# Designing a minibinder against Pseudomonas DnaK suppressor protein

An arginine projects from one of the helices of Pseudomonas DnaK suppressor protein, close enough to an aspartate that a single binder side chain can face both charges. The rest of this target's site mixes further charged residues with patches of leucine, valine and methionine. The binder is a helical protein of 75 residues. All structures and binding effects described here are computed predictions, and none is a laboratory measurement.

Target sequence: MALMSVEQLLDQAEDEYMSADQLAFFKDRLEVKAAELRDRLLSCQASCEIERHPDEADFASDEENRVVAASMIERDRETLSHVLKALEILALGDYGFCQETGEAIGVKRLLLVPESLYSVESMRVLEAKGMHQRQVA

Starting binder sequence: DNFFDFLKGLSIEELREKAIDLIQNGDDDDLAAFAYEAFQAMSRNGTDPKTARQYEDILDEIIDFAEEEEEEKKQ

This is the structural model for those sequences.
């Protein structure tokens, strides 16, 4: 099965939404993204382990770099978790549809954030509920 | 290697300027395609955390704009 181009993807009719060809496109994109995140996490982990002995001249700069690196690792882990969940949903046949409402998320949104499981509207509703219920782990 | 490196040859500032241009003058399809291409360029560059952050900042701006556009359509 050959992957279509982004241009072809954007030109497809509404009744082709999440066809086999579109699912193959997004599966590949999600798998590439997962591989990139894993590689980036391994690289960041190795860098943190190696940089343990800064020269005295850069104390403040080194601490700032550690905070930035830790924040990026945490963000990358969270994103990887969402990507893996999206792949699971894709295997179940539900990818591309909002898990809250069942409405199509949209090809353009999925090109931006392929790990999206909710439409933008549903994300706002969930955030409003979360701010009322909020702070769940 | 030569041709896919075209986006790698652009500075972060040039990429940001292109994103702004597409936000102002392009349609949603062009913006989505650009975001996808920027991700591919990040993947190809063997991304360290600092470089990845710069690309992701550009992507975040595109994402924010697209979400604001959806909200305006509902008004």
């Amino acid at each position: 099965m050959a992957l279509m181009s982004v241009e072809q993807l954007l030109d497809q009719a509404e009744d082709e939404y999440m066809s086999a060809d579109q699912l193959a496109f997004f599966k590949d994109r999600l798998e590439v993204k997962a591989a990139e995140l894993r590689d980036r996490l391994l690289s960041c982990q190795a860098s943190c382990e190696i940089e343990r002995h800064p020269d005295e001249a850069d104390f403040a700069s080194d601490e700032e770099n550690r905070v930035v690196a830790a924040s990026m690792i945490e963000r990358d882990r969270e994103t990887l978790s969402h990507v893996l969940k999206a792949l699971e949903i894709l295997a179940l046949g539900d990818y591309g549809f909002c898990q809250e409402t069942g409405e199509a998320i949209g090809v353009k949104r999925l090109l931006l954030v392929p790990e999206s499981l909710y439409s933008v509207e549903s994300m706002r509703v969930l955030e409003a509920k979360g701010m009322h219920q909020r702070q769940v782990a | 290697d030569n041709f896919f490196d075209f986006l790698k040859g652009l500075s972060i500032e040039e990429l940001r300027e292109k994103a702004i241009d597409l936000i102002q003058n392009g349609d949603d399809d062009d913006l989505a395609a650009f975001a996808y291409e920027a991700f591919q360029a990040m993947s190809r560059n063997g991304t360290d955390p600092k470089t990845a952050r710069q690309y992701e900042d550009i992507l975040d701006e595109i994402i924010d704009f697209a979400e604001e556009e959806e909200e305006e359509k509902k008004q």

The arginine is target R40 and the aspartate is target D76. The starting binder meets the site with its third and fourth helices. Each step mutates the incumbent, the best design so far, and is judged against it. All mutations are in the binder.

## Step 1: E56V/E71R

E56V/E71R is predicted to bind much more weakly, so the starting design remains the incumbent. Both positions lie in helix 4, where binder E56 forms a salt bridge with target R40 and binder E71 with target R124. Valine cannot pair with a charge, and arginine would face its own kind. The variant has no reliable modelled placement, and the two effects cannot be separated.

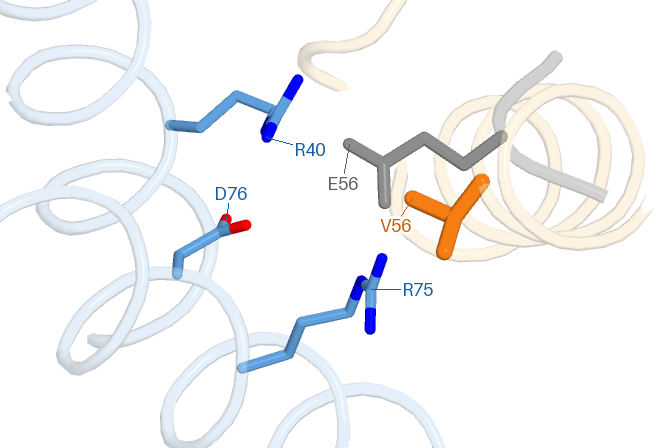
E56V beside target R40, R75 and D76, with the old side chain in gray, the new one in orange and target residues in blue. Each close-up shows one of several predicted models, with close polar atoms joined by dashes; the description keeps to bonds found in a majority of the models.

## Step 2: Y36W

Y36W improves predicted binding and is carried forward. The helix 3 tyrosine rests against target V6, F25, R29 and L111, whereas tryptophan lies against target R29 and V32. The binder shifts: its F39 reaches target L37 and its M42 reaches target R40. Meanwhile binder D29 leaves target L10 and K108 and approaches the like charge of target E7. The benefit may come from the broader ring, the new seating, or both.

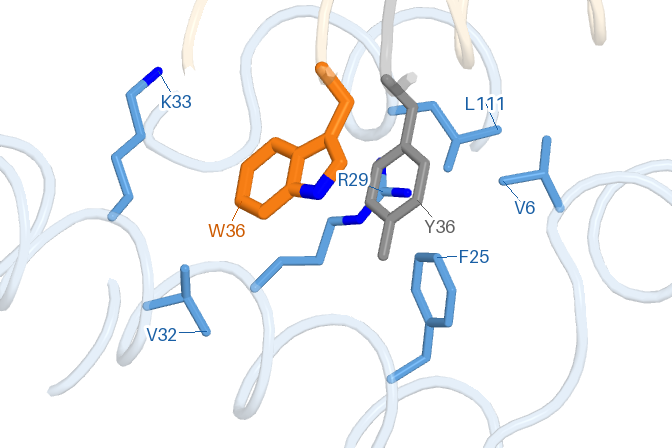
Y36W among target V6, F25, R29, V32, K33 and L111.

## Step 3: S43E/E56I/K73Y

S43E/E56I/K73Y is predicted to be severely damaging and is dropped. Binder S43 hydrogen bonds to target E36, so glutamate there could bring two acids together. Isoleucine also removes the charge that binder E56 now pairs with target R75. Taking binder K73 away from target K108 might ease repulsion, but no dependable complex emerges to check these ideas.

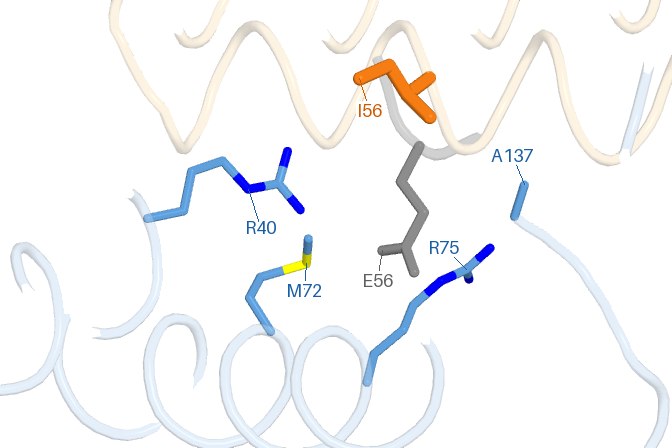
E56I overlaid on the incumbent's pose, near target R40, M72 and R75.

## Step 4: Q40F/A52L

With Q40F/A52L, predicted binding is reduced, and the incumbent stays. Phenylalanine in helix 3 settles against target V32 and E36, which glutamine only grazes. Leucine in helix 4 brushes target M72 as lightly as alanine does. Farther along, the salt bridges from binder E67 to target R124 and from binder K74 to target E121 disappear, which may outweigh the added packing.

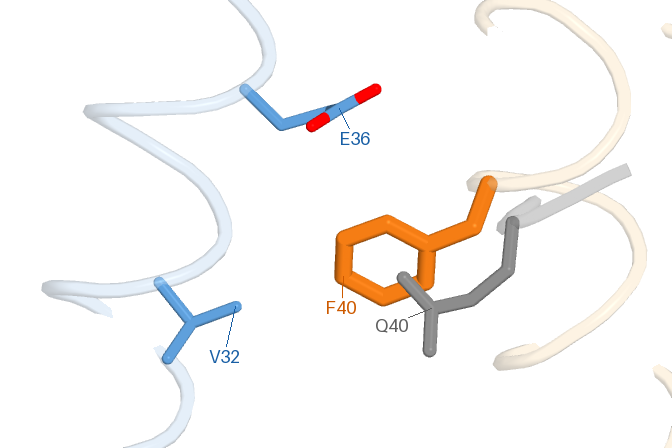
Q40F next to target V32 and E36.

## Step 5: A35R/E71Y/K73R

By the model, A35R/E71Y/K73R is far less likely to bind, and it is set aside. Binder A35 just reaches target L112, a nonpolar neighbour that probably suits arginine poorly. Tyrosine cannot keep binder E71's salt bridge to target R124, and binder position 73 stays positive near target K108. The variant's placement is uncertain, so these explanations are inferences.

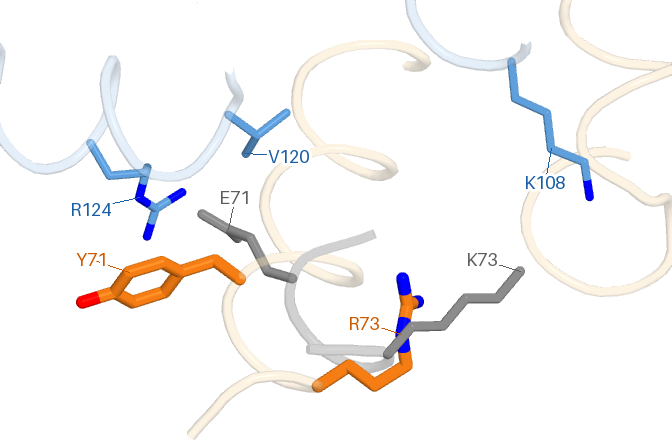
E71Y and K73R with target K108, V120 and R124.

## Step 6: E67P

E67P sharply reduces predicted binding and is not kept. The glutamate in helix 4 forms salt bridges with target R109 and R124 and touches target V120. Proline makes no lasting contact, and binder E70 and E71 lose packing as well. Because proline lacks a backbone hydrogen bond donor, it probably disturbs the helix in addition to removing the charge.

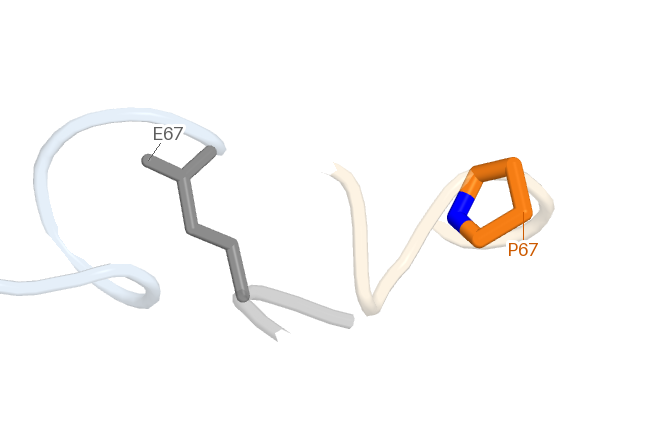
E67P with the earlier binder overlaid on the new pose and no target residue near enough to draw.

## Step 7: L31T/L59R/E71R

L31T/L59R/E71R is predicted to bind far more weakly, leaving the incumbent in place. Binder L31 only skims target L112 and binder L59 has no steady partner, but binder E71 pairs with target R124. The model cannot settle on a complex. Charge reversal at binder position 71, shared with step 1, is a plausible cause, though neither step isolates it.

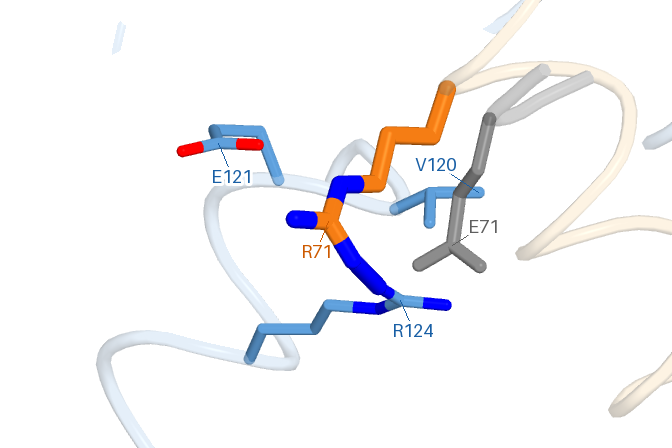
E71R near target V120, E121 and R124.

## Step 8: I63F

The single mutation I63F is predicted to be highly damaging and is discarded. This helix 4 isoleucine sits against target V113 and V136. Phenylalanine is also hydrophobic, yet the variant finds no convincing binding arrangement. The likely issue is shape, since a rigid ring needs more room than a compact branched chain.

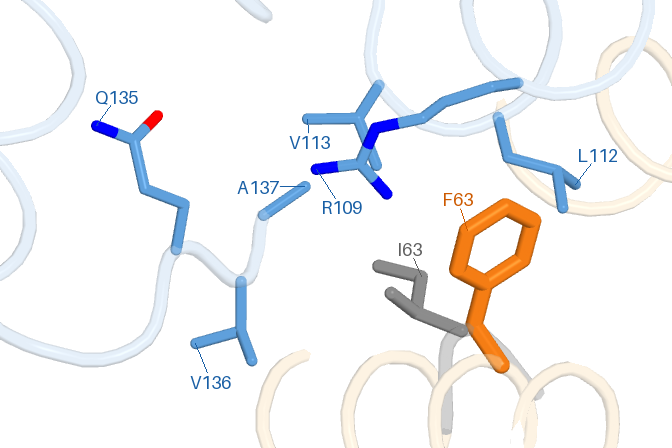
I63F superimposed on the incumbent's pose, with target R109, L112, V113 and V136.

## Step 9: E67F/K74S

Predicted binding is reduced by E67F/K74S, and neither mutation is retained. Phenylalanine still lies against target R109 and V120 but cannot form the glutamate's salt bridges. Serine gives up binder K74's pairing with target E121. Packing alone seems not to replace the charge pairs at this end of helix 4.

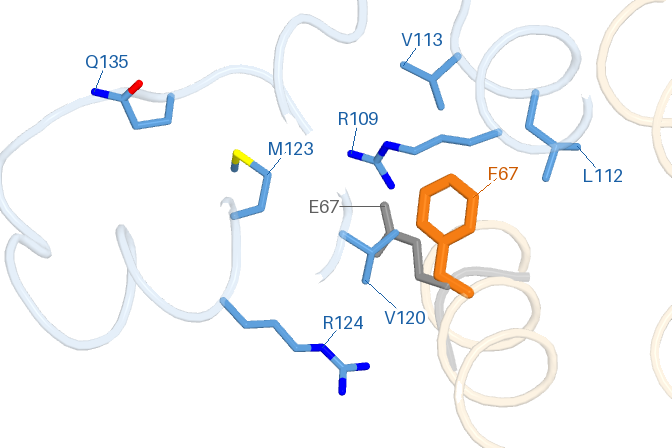
E67F surrounded by target residues including R109, V120, M123 and R124.

## Step 10: P49W/D60W/I63Y

P49W/D60W/I63Y makes binding much less likely, by the model, and the incumbent stands. Along helix 4, binder P49 meets target V68 and A69, binder D60 pairs with target R75, and binder I63 touches target V113. Large rings could crowd these spots, and the acid is lost. No trustworthy complex results, though step 8 suggests that the ring at position 63 could be enough.

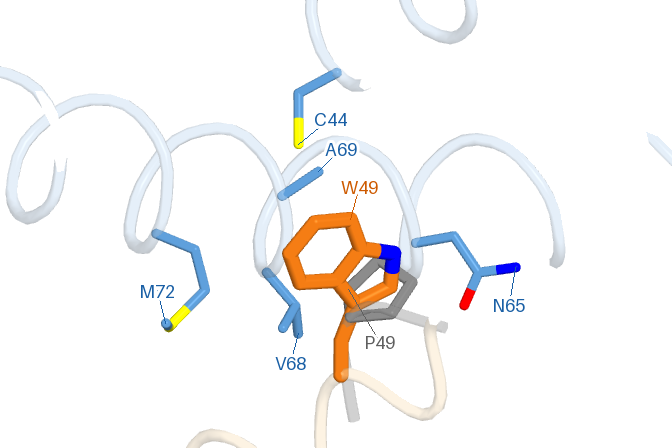
P49W placed on the incumbent's pose, beside target N65, V68, A69 and M72.

## Step 11: F39M/D60V/K73D

F39M/D60V/K73D is predicted to bind much more weakly and is rejected. Binder F39 lays its ring across target K33, E36 and L37, a surface that flexible methionine may cover less well. Valine removes the acid facing target R75. Aspartate at binder position 73 could in principle attract target K108, but without a reliable structure the contributions remain unresolved.

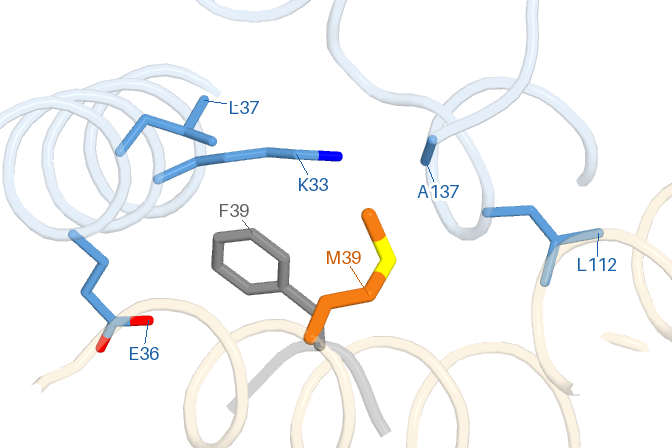
F39M overlaid on the incumbent's pose, with target K33, E36, L37 and L112.

## Step 12: M42N/L59Y/K74H

M42N/L59Y/K74H is predicted to bind more tightly, and all three join Y36W in the incumbent. Where binder L59 has no steady contact, tyrosine hydrogen bonds to the backbone of target L112. Asparagine stays against target R40, which gains hydrogen bonds to binder S43 and the backbone of binder F39. Histidine merely brushes target E121, giving up the lysine's salt bridge. The new hydrogen bonds may outweigh that loss, but no single mutation can be credited.

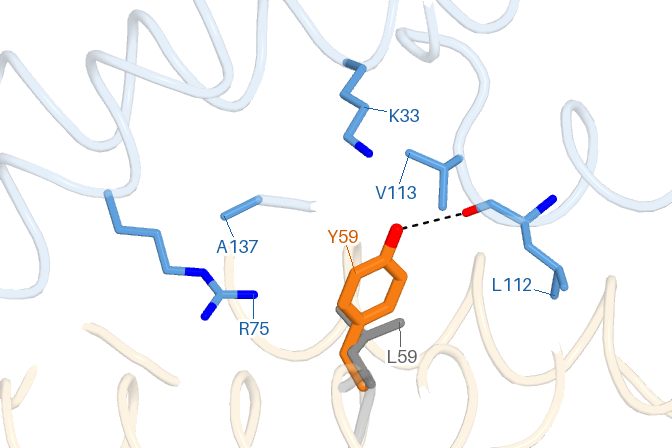
L59Y near target K33, R75, L112 and V113.

## Step 13: F39L/E67P

With F39L/E67P, predicted binding is greatly reduced, so the pair is dropped. Binder F39 now spans target K33, E36, L37 and R40, and leucine offers less surface. Proline removes binder E67's pairing with target R109. The variant cannot be placed with confidence, and since E67P alone is predicted to be very damaging, this step says little about leucine.

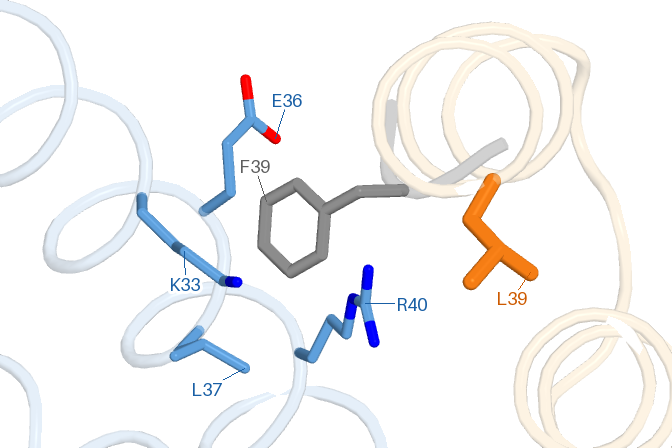
F39L superimposed on the incumbent's pose, beside target K33, E36, L37 and R40.

## Step 14: A32F/A35M/E67L

A32F/A35M/E67L is predicted to be strongly damaging and goes no further. Binder A32 and A35, in helix 3, rest on target L111 and L112 respectively. Larger side chains might push the helix away, while leucine at binder position 67 cannot pair with target R109. The model offers no firm arrangement that distinguishes these causes.

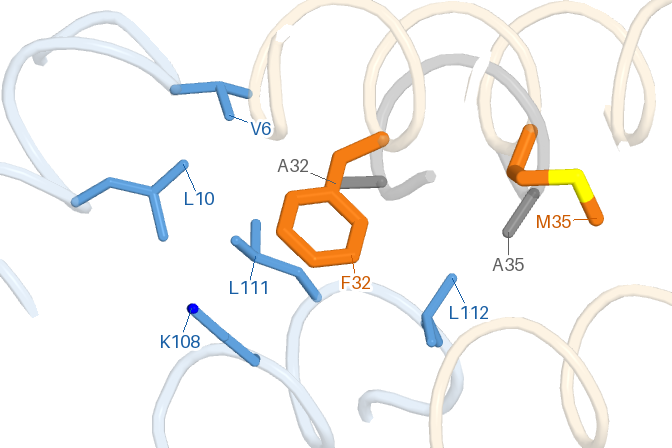
A32F and A35M with target V6, L10, K108, L111 and L112.

## Step 15: A32L/A52I

A32L/A52I is far less likely to bind, according to the model, and the incumbent is unchanged. Binder A32 touches target L111 and binder A52 touches target M72. Both replacements add nonpolar bulk, and no well-defined complex remains. Crowding at position 32 would fit step 14 too, although isoleucine at position 52 may contribute.

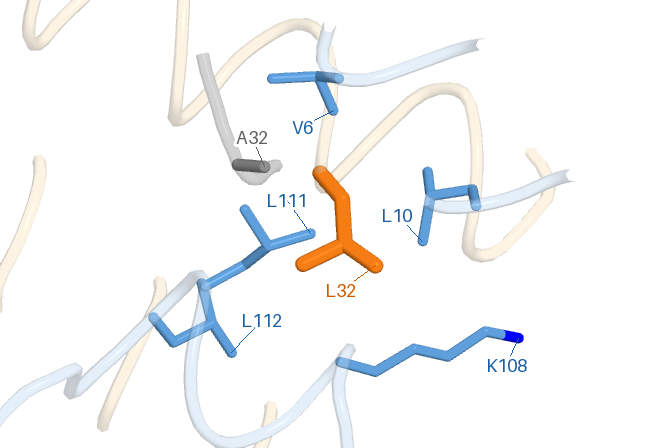
A32L among target V6, L10, K108, L111 and L112.

## Step 16: D29V/E56Y

D29V/E56Y is predicted to be advantageous, and both mutations enter the incumbent. Valine removes an acid next to target E7 and lies against both that residue and target L10. Binder E56 pairs with target R40 and R75 but sits close to the negative target D76. Tyrosine instead hydrogen bonds to target R40 and D76 while staying against target M72 and R75. Its hydroxyl can both accept and donate, which plausibly suits these opposite charges. Each mutation removes a like-charge encounter, and either could supply the gain.

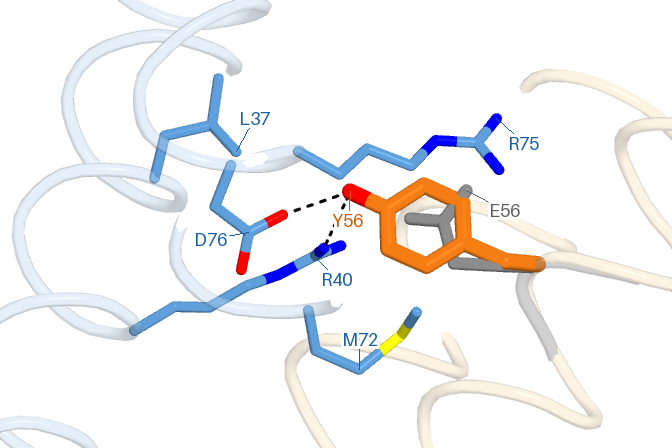
E56Y with target L37, R40, M72, R75 and D76.

## Step 17: N42Y/S43I/E67D

N42Y/S43I/E67D greatly reduces predicted binding and is not adopted. The new tyrosine hydrogen bonds to target R40 and D76, but binder F39 loses its hold on that arginine and binder A35 leaves target L112. Isoleucine forfeits the serine's hydrogen bond to target E36. Aspartate, shorter than glutamate, keeps the salt bridge to target R109 but not to target R124. The added contacts apparently fail to offset those displaced.

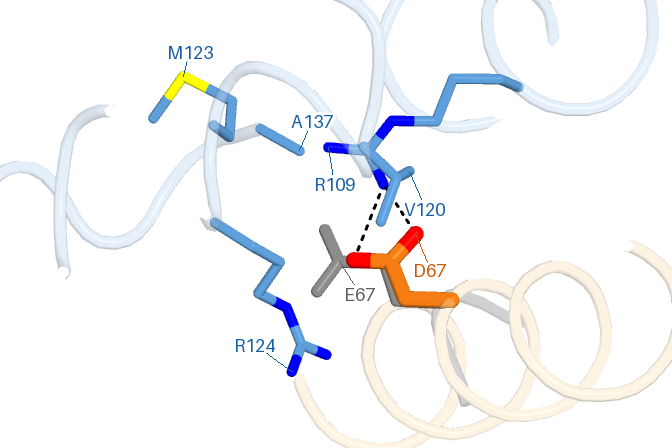
E67D beside target R109, V120, M123 and R124.

## Step 18: D28S/I63L/E71F

D28S/I63L/E71F is predicted to bind far more weakly, so the incumbent stays. Serine still touches target K108 and phenylalanine still touches target R124, but neither retains its predecessor's salt bridge. Binder E67 also loses target R124, which pairs with binder E68 instead. Leucine keeps the isoleucine's contacts with target L112 and V113, making the lost charges the likelier explanation.

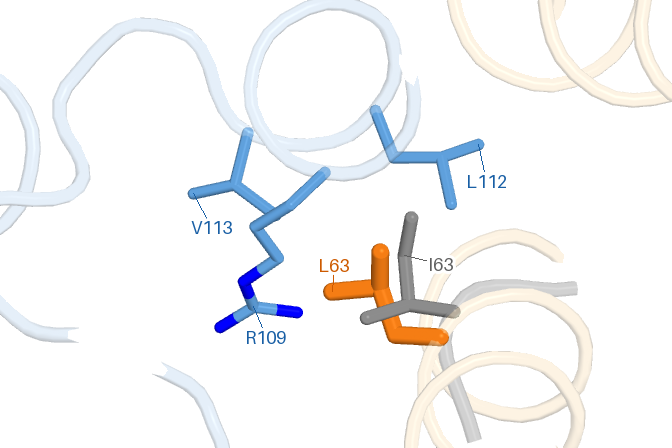
I63L against target R109, L112 and V113.

## Step 19: L31I/S43I/E69R

L31I/S43I/E69R is predicted to be tolerated, with binding about unchanged, and does not replace the incumbent. Binder position 31 still only grazes target L112, and binder position 69 remains without a steady partner. Isoleucine at binder position 43 loses the serine's hydrogen bonds, and binder F39 lets go of target R40. Binder N42 now hydrogen bonds to that arginine and binder E70 pairs with target K108, perhaps compensating. This suggests that S43I alone does not explain step 17.

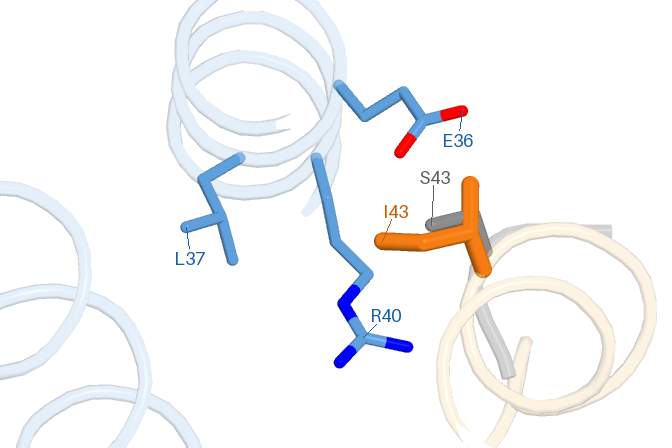
S43I next to target E36, L37 and R40.

## The final design

The best design is the incumbent from step 16, carrying D29V/Y36W/M42N/E56Y/L59Y/K74H. It is predicted to bind much more tightly than the starting design, and its interface is modelled with confidence.

Final binder sequence: DNFFDFLKGLSIEELREKAIDLIQNGDDVDLAAFAWEAFQANSRNGTDPKTARQYYDIYDEIIDFAEEEEEEKHQ

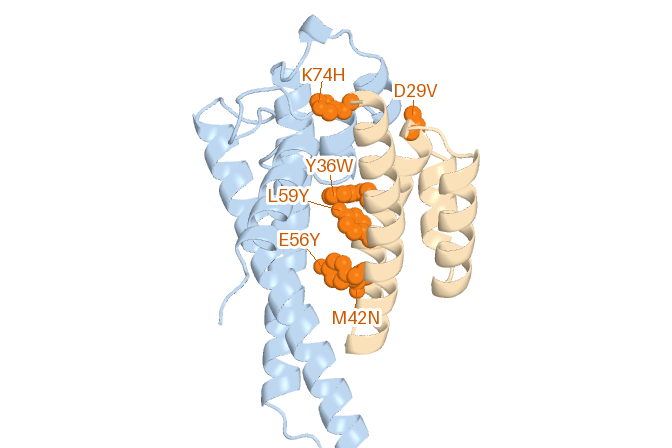
The whole final complex, with the target in pale blue, the binder in pale orange and side chains that differ from the start as orange spheres.

## What this target wants from a binder

On binder helix 3, the predictions favor tryptophan at 36 against target R29 and V32, the only gain traced to a single mutation. They also favor keeping phenylalanine at 39 and small residues at 32 and 35, opposite target L111 and L112, with valine at 29 beside target E7 and L10. The evidence for these comes from combined mutations.

Around target R40, the favored designs supply hydrogen bonds from binder Y56, S43 and the F39 backbone, though the serine appears replaceable. Binder Y56 also reaches target D76, which valine or isoleucine could not hydrogen bond to, and binder Y59 reaches the backbone of target L112. Binder position 63 appears to need a compact hydrophobic side chain such as isoleucine.

The predictions also favor acids facing the target's other basic residues: binder D28 at target K108, binder D60 at target R75, binder E67 at target R109 and R124, and binder E71 at target R124. They argue against removing or reversing these charges, against proline at 67, against a ring at 63, and against added bulk where the binder's alanines already meet the target.